Designing a nanobody against an ArnR1-like winged helix protein

The target is an ArnR1-like winged helix-turn-helix domain-containing protein from Myxococcia, possibly just one domain of it: MAASVDDQTARKGILKQLARNAGSVHIRELHEFSTLRFSRGHQEFSALMEGLVADGLVLYDGQVFHLTEEGQAACGGMLM

The starting binder is a nanobody, numbered sequentially rather than by an antibody scheme: EVQLVESGGGLVQAGGSLRLSCVASGIDVGAHLVAWYRQPPGNERDWVATIYKEHIAYADSVKGRFTVSRDNAKNTLYLQMNSLEPEDTATYYCWDLRNDIWGQGTLVTVSS

Predicted starting complex, target first:
């Protein structure tokens, strides 16, 4: 049984966190955010990020997750 | 258990080509975000390329020269390196995001 926040809410939170930080957050900091706000461990966090990459909203450059142009557009309605 | 093993490194002349392999076990390489990194002698590890499903990204320093591909039947990730330069000299590693596991690395030396 999982008493955690659902994946859609966690995805949204992660995208909002990226947008708040000019579209870029280091993996360590984003992982910590995910743990503190959504109780997600490394494997669950990684799966969420893989989903965001698959949807073309985020990319990973080896240290930092970046919102893509599509990700920035998707976040425009969330934070405005 | 998850294991990644790189191979294909060696000595090559500037302008040459080399293909690296990363053989995975314990995971399906096609189902995970996997990346290539490199560590030049005496320097920190630098990102080279990321692949997840059809999404591929490259570091600016290798765009147009390096290509990542995958053979799911062999559970293997490849890095094709063309137009090699001495600055590409490094130990090359593959990395699996889901399990945070690195391979042992394969050394590429590019001579001028």
């Amino acid at each position: 049984m999982a008493a955690s926040v659902d994946d859609q809410t966690a995805r949204k939170g992660i995208l909002k966190q990226l947008a708040r930080n000019a579209g870029s957050v280091h993996i360590r900091e984003l992982h910590e955010f995910s743990t503190l706000r959504f109780s997600r461990g490394h494997q669950e966090f990684s799966a969420l990020m893989e989903g965001l990459v698959a949807d073309g909203l985020v990319l990973y450059d080896g240290q930092v997750f970046h919102l893509t142009e599509e990700g920035q557009a998707a976040c425009g309605g969330m934070l405005m | 258990e998850v294991q990644l093993v790189e191979s294909g490194g060696g000595l090559v002349q500037a302008g040459g080509s080399l293909r690296l392999s990363c053989v995975a076990s314990g995971i399906d390489v096609g189902a995970h975000l996997v990346a290539w990194y490199r560590q030049p002698p005496g320097n920190e590890r630098d990102w080279v390329a990321t692949i997840y499903k059809e999404h591929i990204a490259y570091a600016d320093s290798v765009k147009g020269r390096f290509t990542v591909s995958r053979d799911n039947a062999k559970n293997t990730l490849y890095l094709q390196m063309n137009s090699l330069e001495p600055e590409d000299t490094a130990t090359y590693y593959c990395w699996d995001l889901r399990n945070d596991i690195w391979g042992q690395g394969t050394l590429v030396t590019v001579s001028s």

The target's site combines helical residues, including His42, Gln43, Ser46, Ala47, Glu50, Val53 and Ala54, with strand residues Leu59 and Tyr60 and the loop at Asp61 and Gly62. All structures and binding effects here are computed, not measured.

Problem: How does the binder edit Arg98Ile compare with the starting design in affinity?

Solution: It is predicted to fall short. In CDR3, Arg98 lies against the target's Gln43 and Ala47 and forms a salt bridge with its Glu50. Isoleucine is uncharged and branches close to the backbone, which may fit poorly here. The variant cannot be placed reliably on the target.

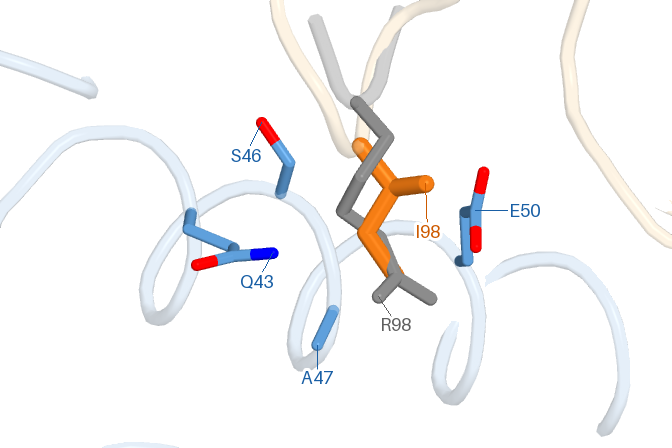
Arg98Ile beside target Gln43, Ser46, Ala47 and Glu50, with the old side chain gray, the new one orange and target residues blue. In every panel, a dashed line is a polar contact in that particular model; the discussion ignores those that don't recur across predictions.

Problem: Does Tyr52Trp give tighter, looser or the same binding?

Solution: Looser, by prediction. Tyr52, in CDR2, rests on the target's Glu50, Val53 and Ala54. With tryptophan the binding geometry becomes uncertain, perhaps because the double ring is too bulky for this helix face.

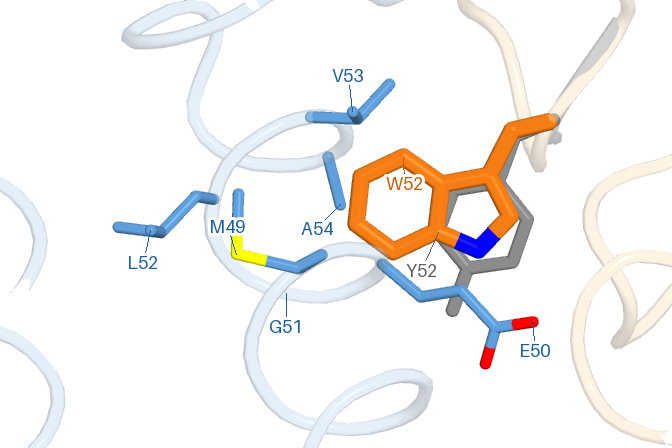
Tyr52Trp, laid onto the earlier pose, near target Glu50, Val53 and Ala54.

Problem: Does Arg98Thr disrupt association with the target?

Solution: Yes, association is predicted to weaken. Threonine cannot reproduce the salt bridge to target Glu50, and no dependable pose emerges. It is polar but branched like isoleucine, so shape may matter.

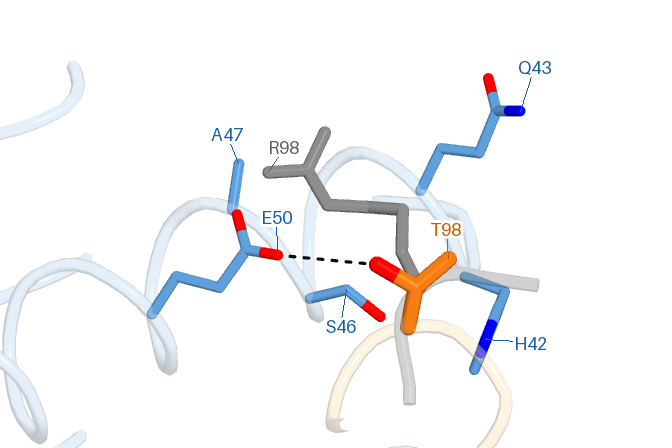
Arg98Thr near target Gln43, Ala47 and Glu50.

Problem: Is His32Asn worth synthesizing for tighter binding?

Solution: No, it is expected to bind worse. His32, in CDR1, only grazes target Glu50, yet asparagine leaves the binder's placement unclear. So light a contact does not explain the loss.

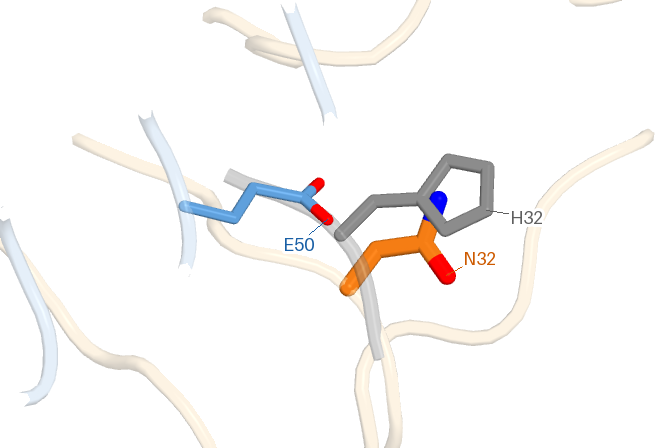
His32Asn beside target Glu50.

Problem: How does Ala57Leu compare with the starting design?

Solution: It is predicted to outperform it by a wide margin. Ala57, in CDR2, has no lasting contact with the target, whereas leucine reaches the target's Leu59 and Asp61. The binder's Leu33 also gains contact with target Tyr60. A larger aliphatic side chain probably fills space beside the strand. This becomes the best design so far, and later edits build on it.

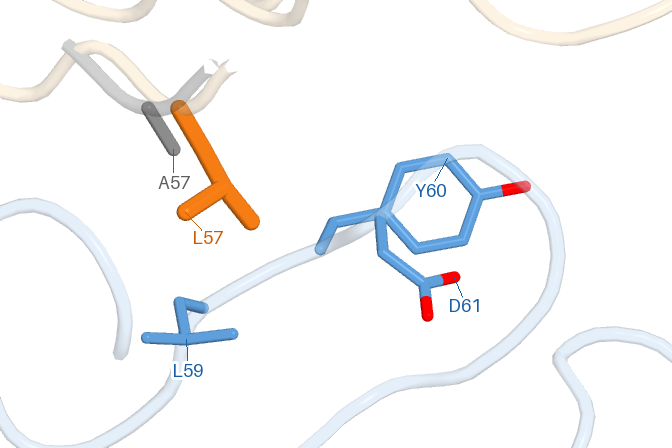
Ala57Leu near target Leu59, Tyr60 and Asp61.

Problem: What is the verdict on Leu33Phe: tighter, looser or the same?

Solution: Much looser in the prediction. Leu33, in CDR1, sits against the target's Glu50 and Tyr60, with a backbone hydrogen bond to Glu50. Phenylalanine yields no trustworthy arrangement, suggesting that a rigid ring cannot fit where leucine does.

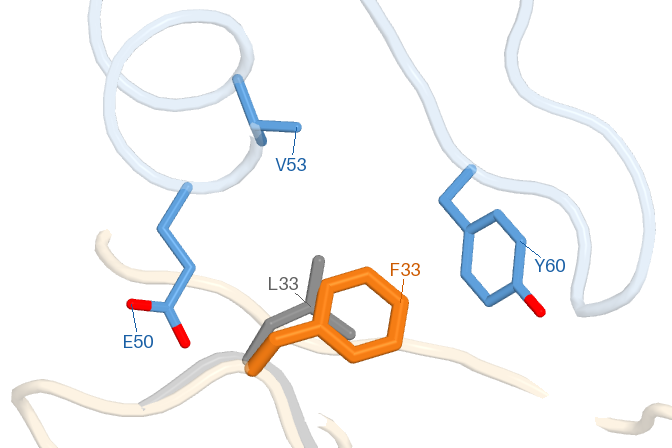
Leu33Phe, laid onto the earlier pose, among target Glu50, Val53 and Tyr60.

Problem: Does Arg98Ser disrupt association?

Solution: No, predicted association is about unchanged. Serine gives up the salt bridge and only brushes the target's His42, Gln43, Ser46 and Glu50, while the binder's His32 gains a hydrogen bond to Glu50 that may compensate. The salt bridge therefore looks dispensable here. Serine may fit because it is unbranched, although isoleucine and threonine were tested without Leu57. Arg98 stays.

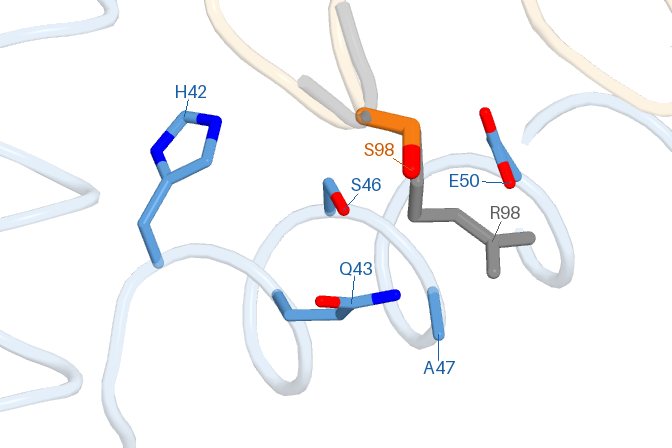
Arg98Ser near target His42, Gln43, Ser46 and Glu50.

Problem: Is His55Met worth making if the goal is tighter binding?

Solution: No, it is predicted to bind far worse. His55, in CDR2, nestles against the target's Val53 and Ala54 and hydrogen-bonds to both backbones. Methionine keeps only the Val53 contact. Losing those bonds probably outweighs a new one from the backbone of binder Leu97 to target Ser46.

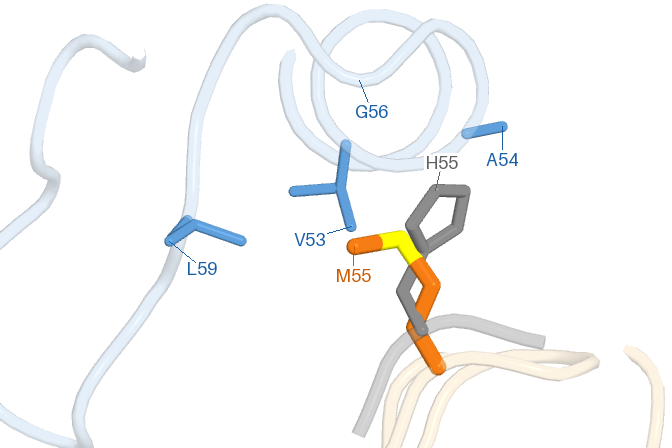
His55Met beside target Val53 and Ala54.

Problem: How does Leu33Asp compare with the best design so far?

Solution: Its computed affinity falls far short, with no convincing pose. Aspartate removes the nonpolar surface that meets target Tyr60 and puts a negative charge near target Glu50. Together with phenylalanine, this suggests the position needs both leucine's shape and its hydrophobicity.

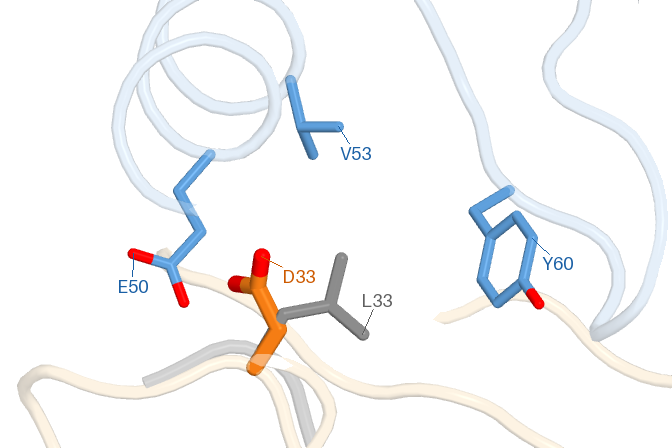
Leu33Asp, laid onto the earlier pose, among target Glu50, Val53 and Tyr60.

Problem: Is binding tighter, looser or the same with Leu57Tyr?

Solution: It is modelled as much looser. Tyrosine still meets target Leu59 but loses target Asp61. Its long, flat ring probably suits this space less well than a compact aliphatic group.

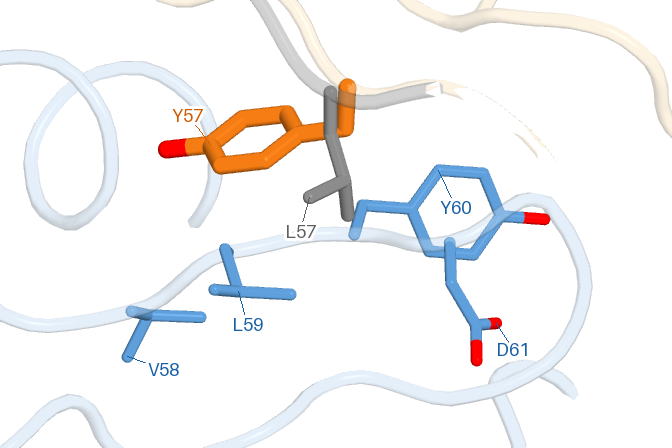
Leu57Tyr near target Leu59, Tyr60 and Asp61.

Problem: Does Leu57Lys disrupt association?

Solution: Yes, severely, according to the prediction. Lysine touches the target's Leu59 and Asp61 just as leucine does, so the contacts alone do not explain it. No salt bridge to Asp61 appears, and partly burying an unpaired charge may be costly.

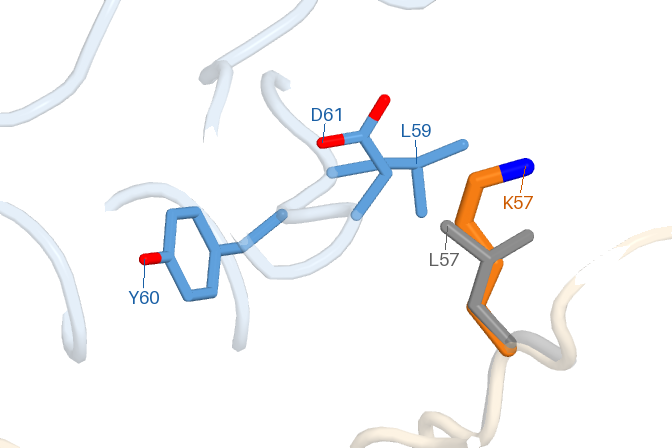
Leu57Lys near target Leu59, Tyr60 and Asp61.

Problem: Is Val34Lys worth synthesizing for tighter binding?

Solution: Yes, it is predicted to bind better. Neither valine nor lysine at this CDR1 position holds a contact with the target. Elsewhere, the backbone of binder Arg98 gains a hydrogen bond to target Gln43. The effect seems indirect, and its cause is unclear. The best design so far now carries Ala57Leu + Val34Lys.

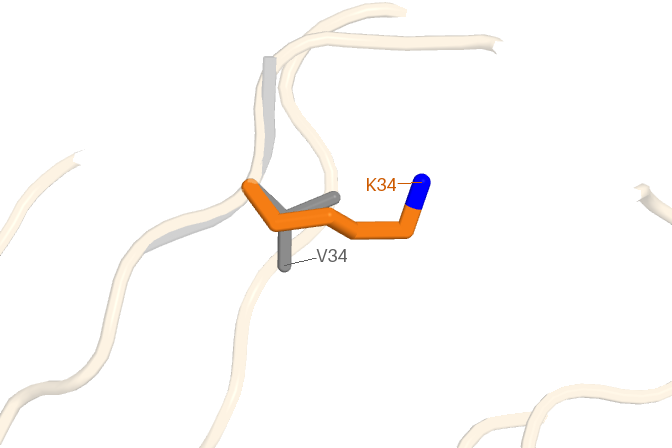
Val34Lys, with no target residue close enough to draw.

Problem: How does Thr50Leu compare with the best design so far?

Solution: It is expected to bind far more weakly. The binder's Thr50, in CDR2, hydrogen-bonds to the backbone of target Tyr60. Leucine lacks the hydroxyl and adds bulk, either of which could explain why the complex has no well-defined geometry.

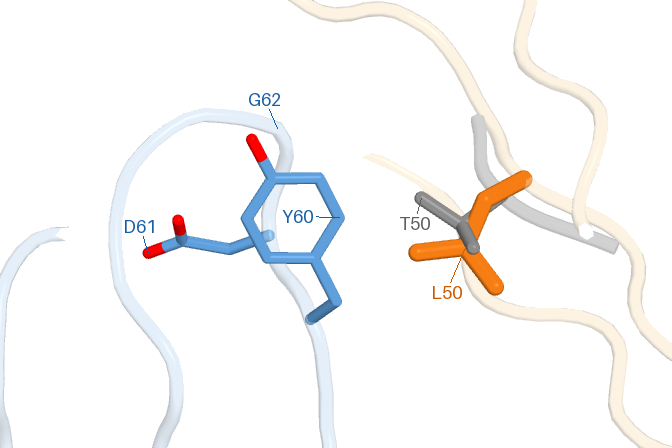
Thr50Leu, laid onto the earlier pose, near target Tyr60, Asp61 and Gly62.

Problem: Does Gly30Ser give tighter, looser or the same binding?

Solution: About the same, as computed. This CDR1 position makes no sustained target contact with either residue, so the added hydroxyl probably has little to offer. Gly30 stays.

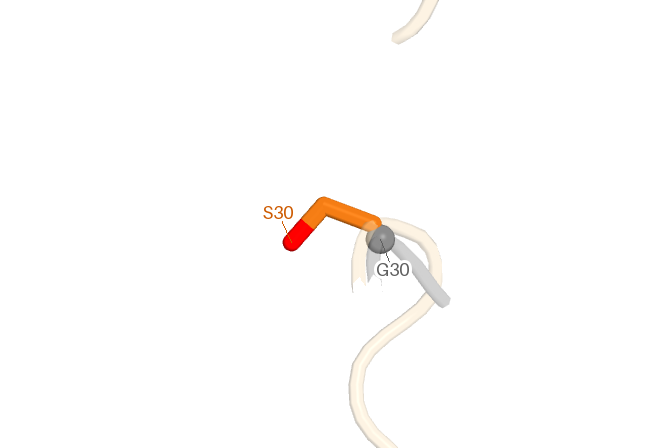
Gly30Ser, with no target residue close enough to draw.

Problem: Does Tyr52Phe disrupt association?

Solution: No, association is predicted to be essentially unaffected. Phenylalanine covers the same target residues, Glu50, Val53 and Ala54, suggesting that the ring does the work and the hydroxyl adds little. The edit is not kept.

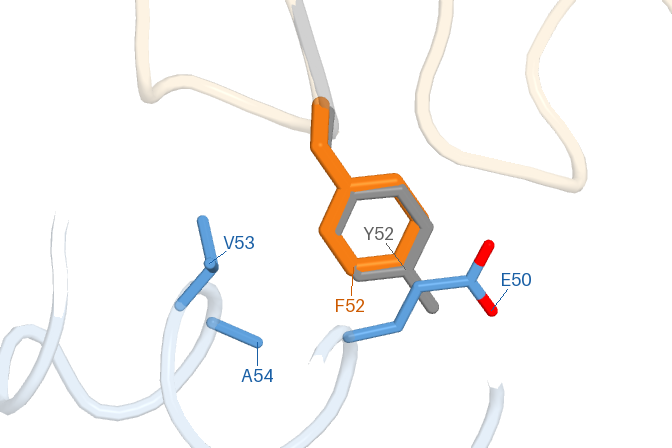
Tyr52Phe against target Glu50, Val53 and Ala54.

Problem: Is Trp95Phe worth making for tighter binding?

Solution: Probably not, as predicted binding looks unchanged. Trp95, in CDR3, leans on target Tyr60. The smaller phenylalanine loses that contact, and the backbone bond from binder Arg98 to target Gln43 also disappears. Neither seems essential, which cautions against crediting that bond for the Val34Lys gain. Trp95 stays.

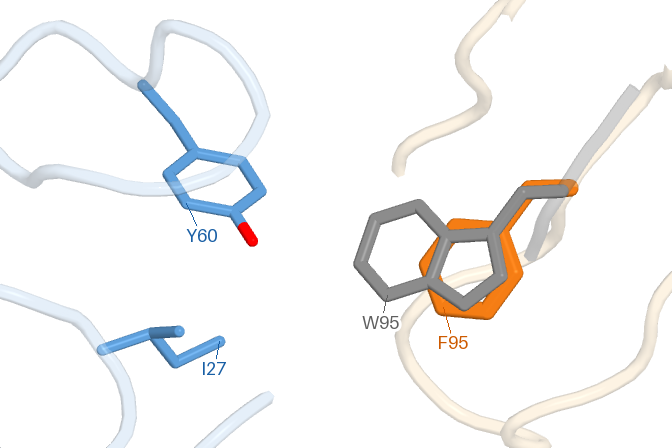
Trp95Phe near target Ile27 and Tyr60.

Problem: How does Leu57Ile compare with the best design so far?

Solution: It matches it closely in predicted affinity. Isoleucine keeps target Leu59 and lets go of target Asp61. Tyrosine loses that same contact, so side-chain character probably matters more than touching Asp61. Leu57 stays.

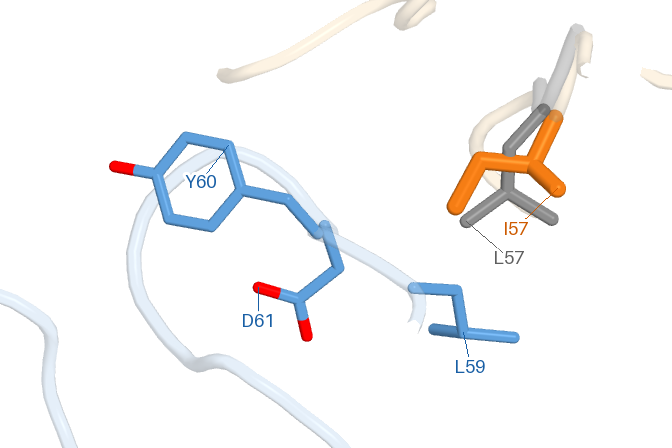
Leu57Ile near target Leu59, Tyr60 and Asp61.

Problem: What is the verdict on Leu57Val: tighter, looser or the same?

Solution: Much the same, by prediction. Valine merely skims target Leu59, so the contacts do not explain why it does as well as leucine. Branched aliphatic residues appear to suit this position, at least with Lys34 present. Leucine is retained.

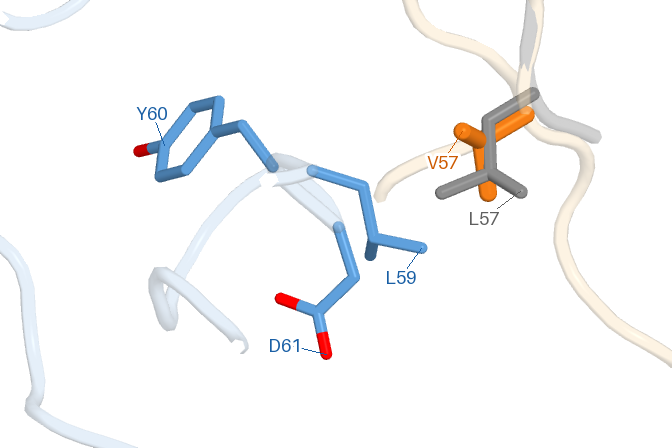
Leu57Val near target Leu59, Tyr60 and Asp61.

Problem: Does Tyr52His disrupt association?

Solution: No, association is predicted to improve. Histidine preserves the contacts with the target's Glu50, Val53 and Ala54 and adds a hydrogen bond to the Glu50 backbone. A single ring seems to fit this helix face, and histidine's also supplies a well-placed nitrogen. The edit is kept.

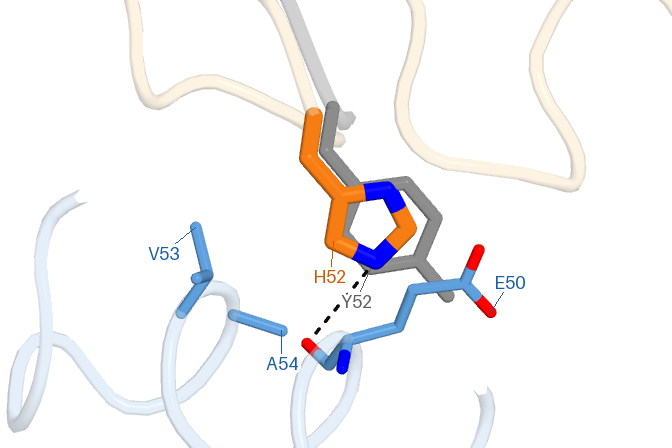
Tyr52His against target Glu50, Val53 and Ala54.

The best design overall is Val34Lys + Tyr52His + Ala57Leu. Its interface is modelled with confidence, and its predicted binding is far better than that of the start.

Its sequence is: EVQLVESGGGLVQAGGSLRLSCVASGIDVGAHLKAWYRQPPGNERDWVATIHKEHILYADSVKGRFTVSRDNAKNTLYLQMNSLEPEDTATYYCWDLRNDIWGQGTLVTVSS

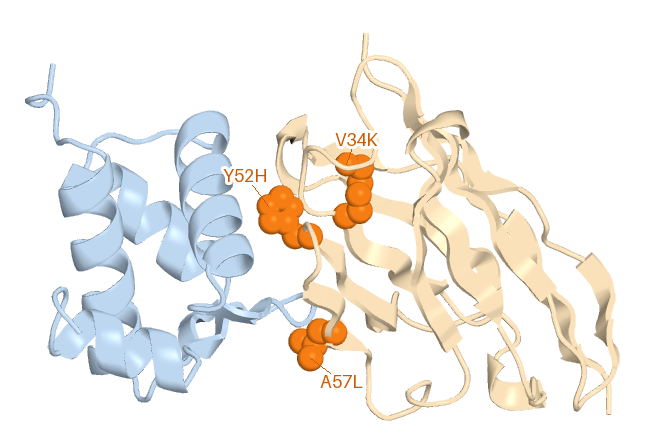
The whole final complex, with the target pale blue, the binder pale orange and side chains that differ from the start as orange spheres.

Against this target, the predictions favor binder side chains that hydrogen-bond to the target's backbone: His52 to Glu50, His55 to Val53 and Ala54, and Thr50 to Tyr60. They also favor moderate aliphatic bulk, with binder Leu33 against target Glu50 and Tyr60, and leucine, isoleucine or valine at binder position 57 beside target Leu59. Lysine at binder position 34 is favored without touching the target.

The binder's framework residues Tyr37 and Trp47 meet the target's loop around Gly62, and its Leu97 meets target His42 and Ser46, but none of these is tested. Binder Arg98 pairs with target Glu50, though serine can stand in for it, as phenylalanine can for binder Trp95.

The predictions argue against oversized rings at binder positions 33, 52 and 57, aspartate at 33, lysine at 57, and nonpolar replacements for the hydrogen-bonding side chains at 50 and 55. In the starting binder, they also disfavor asparagine at 32 and isoleucine or threonine at 98.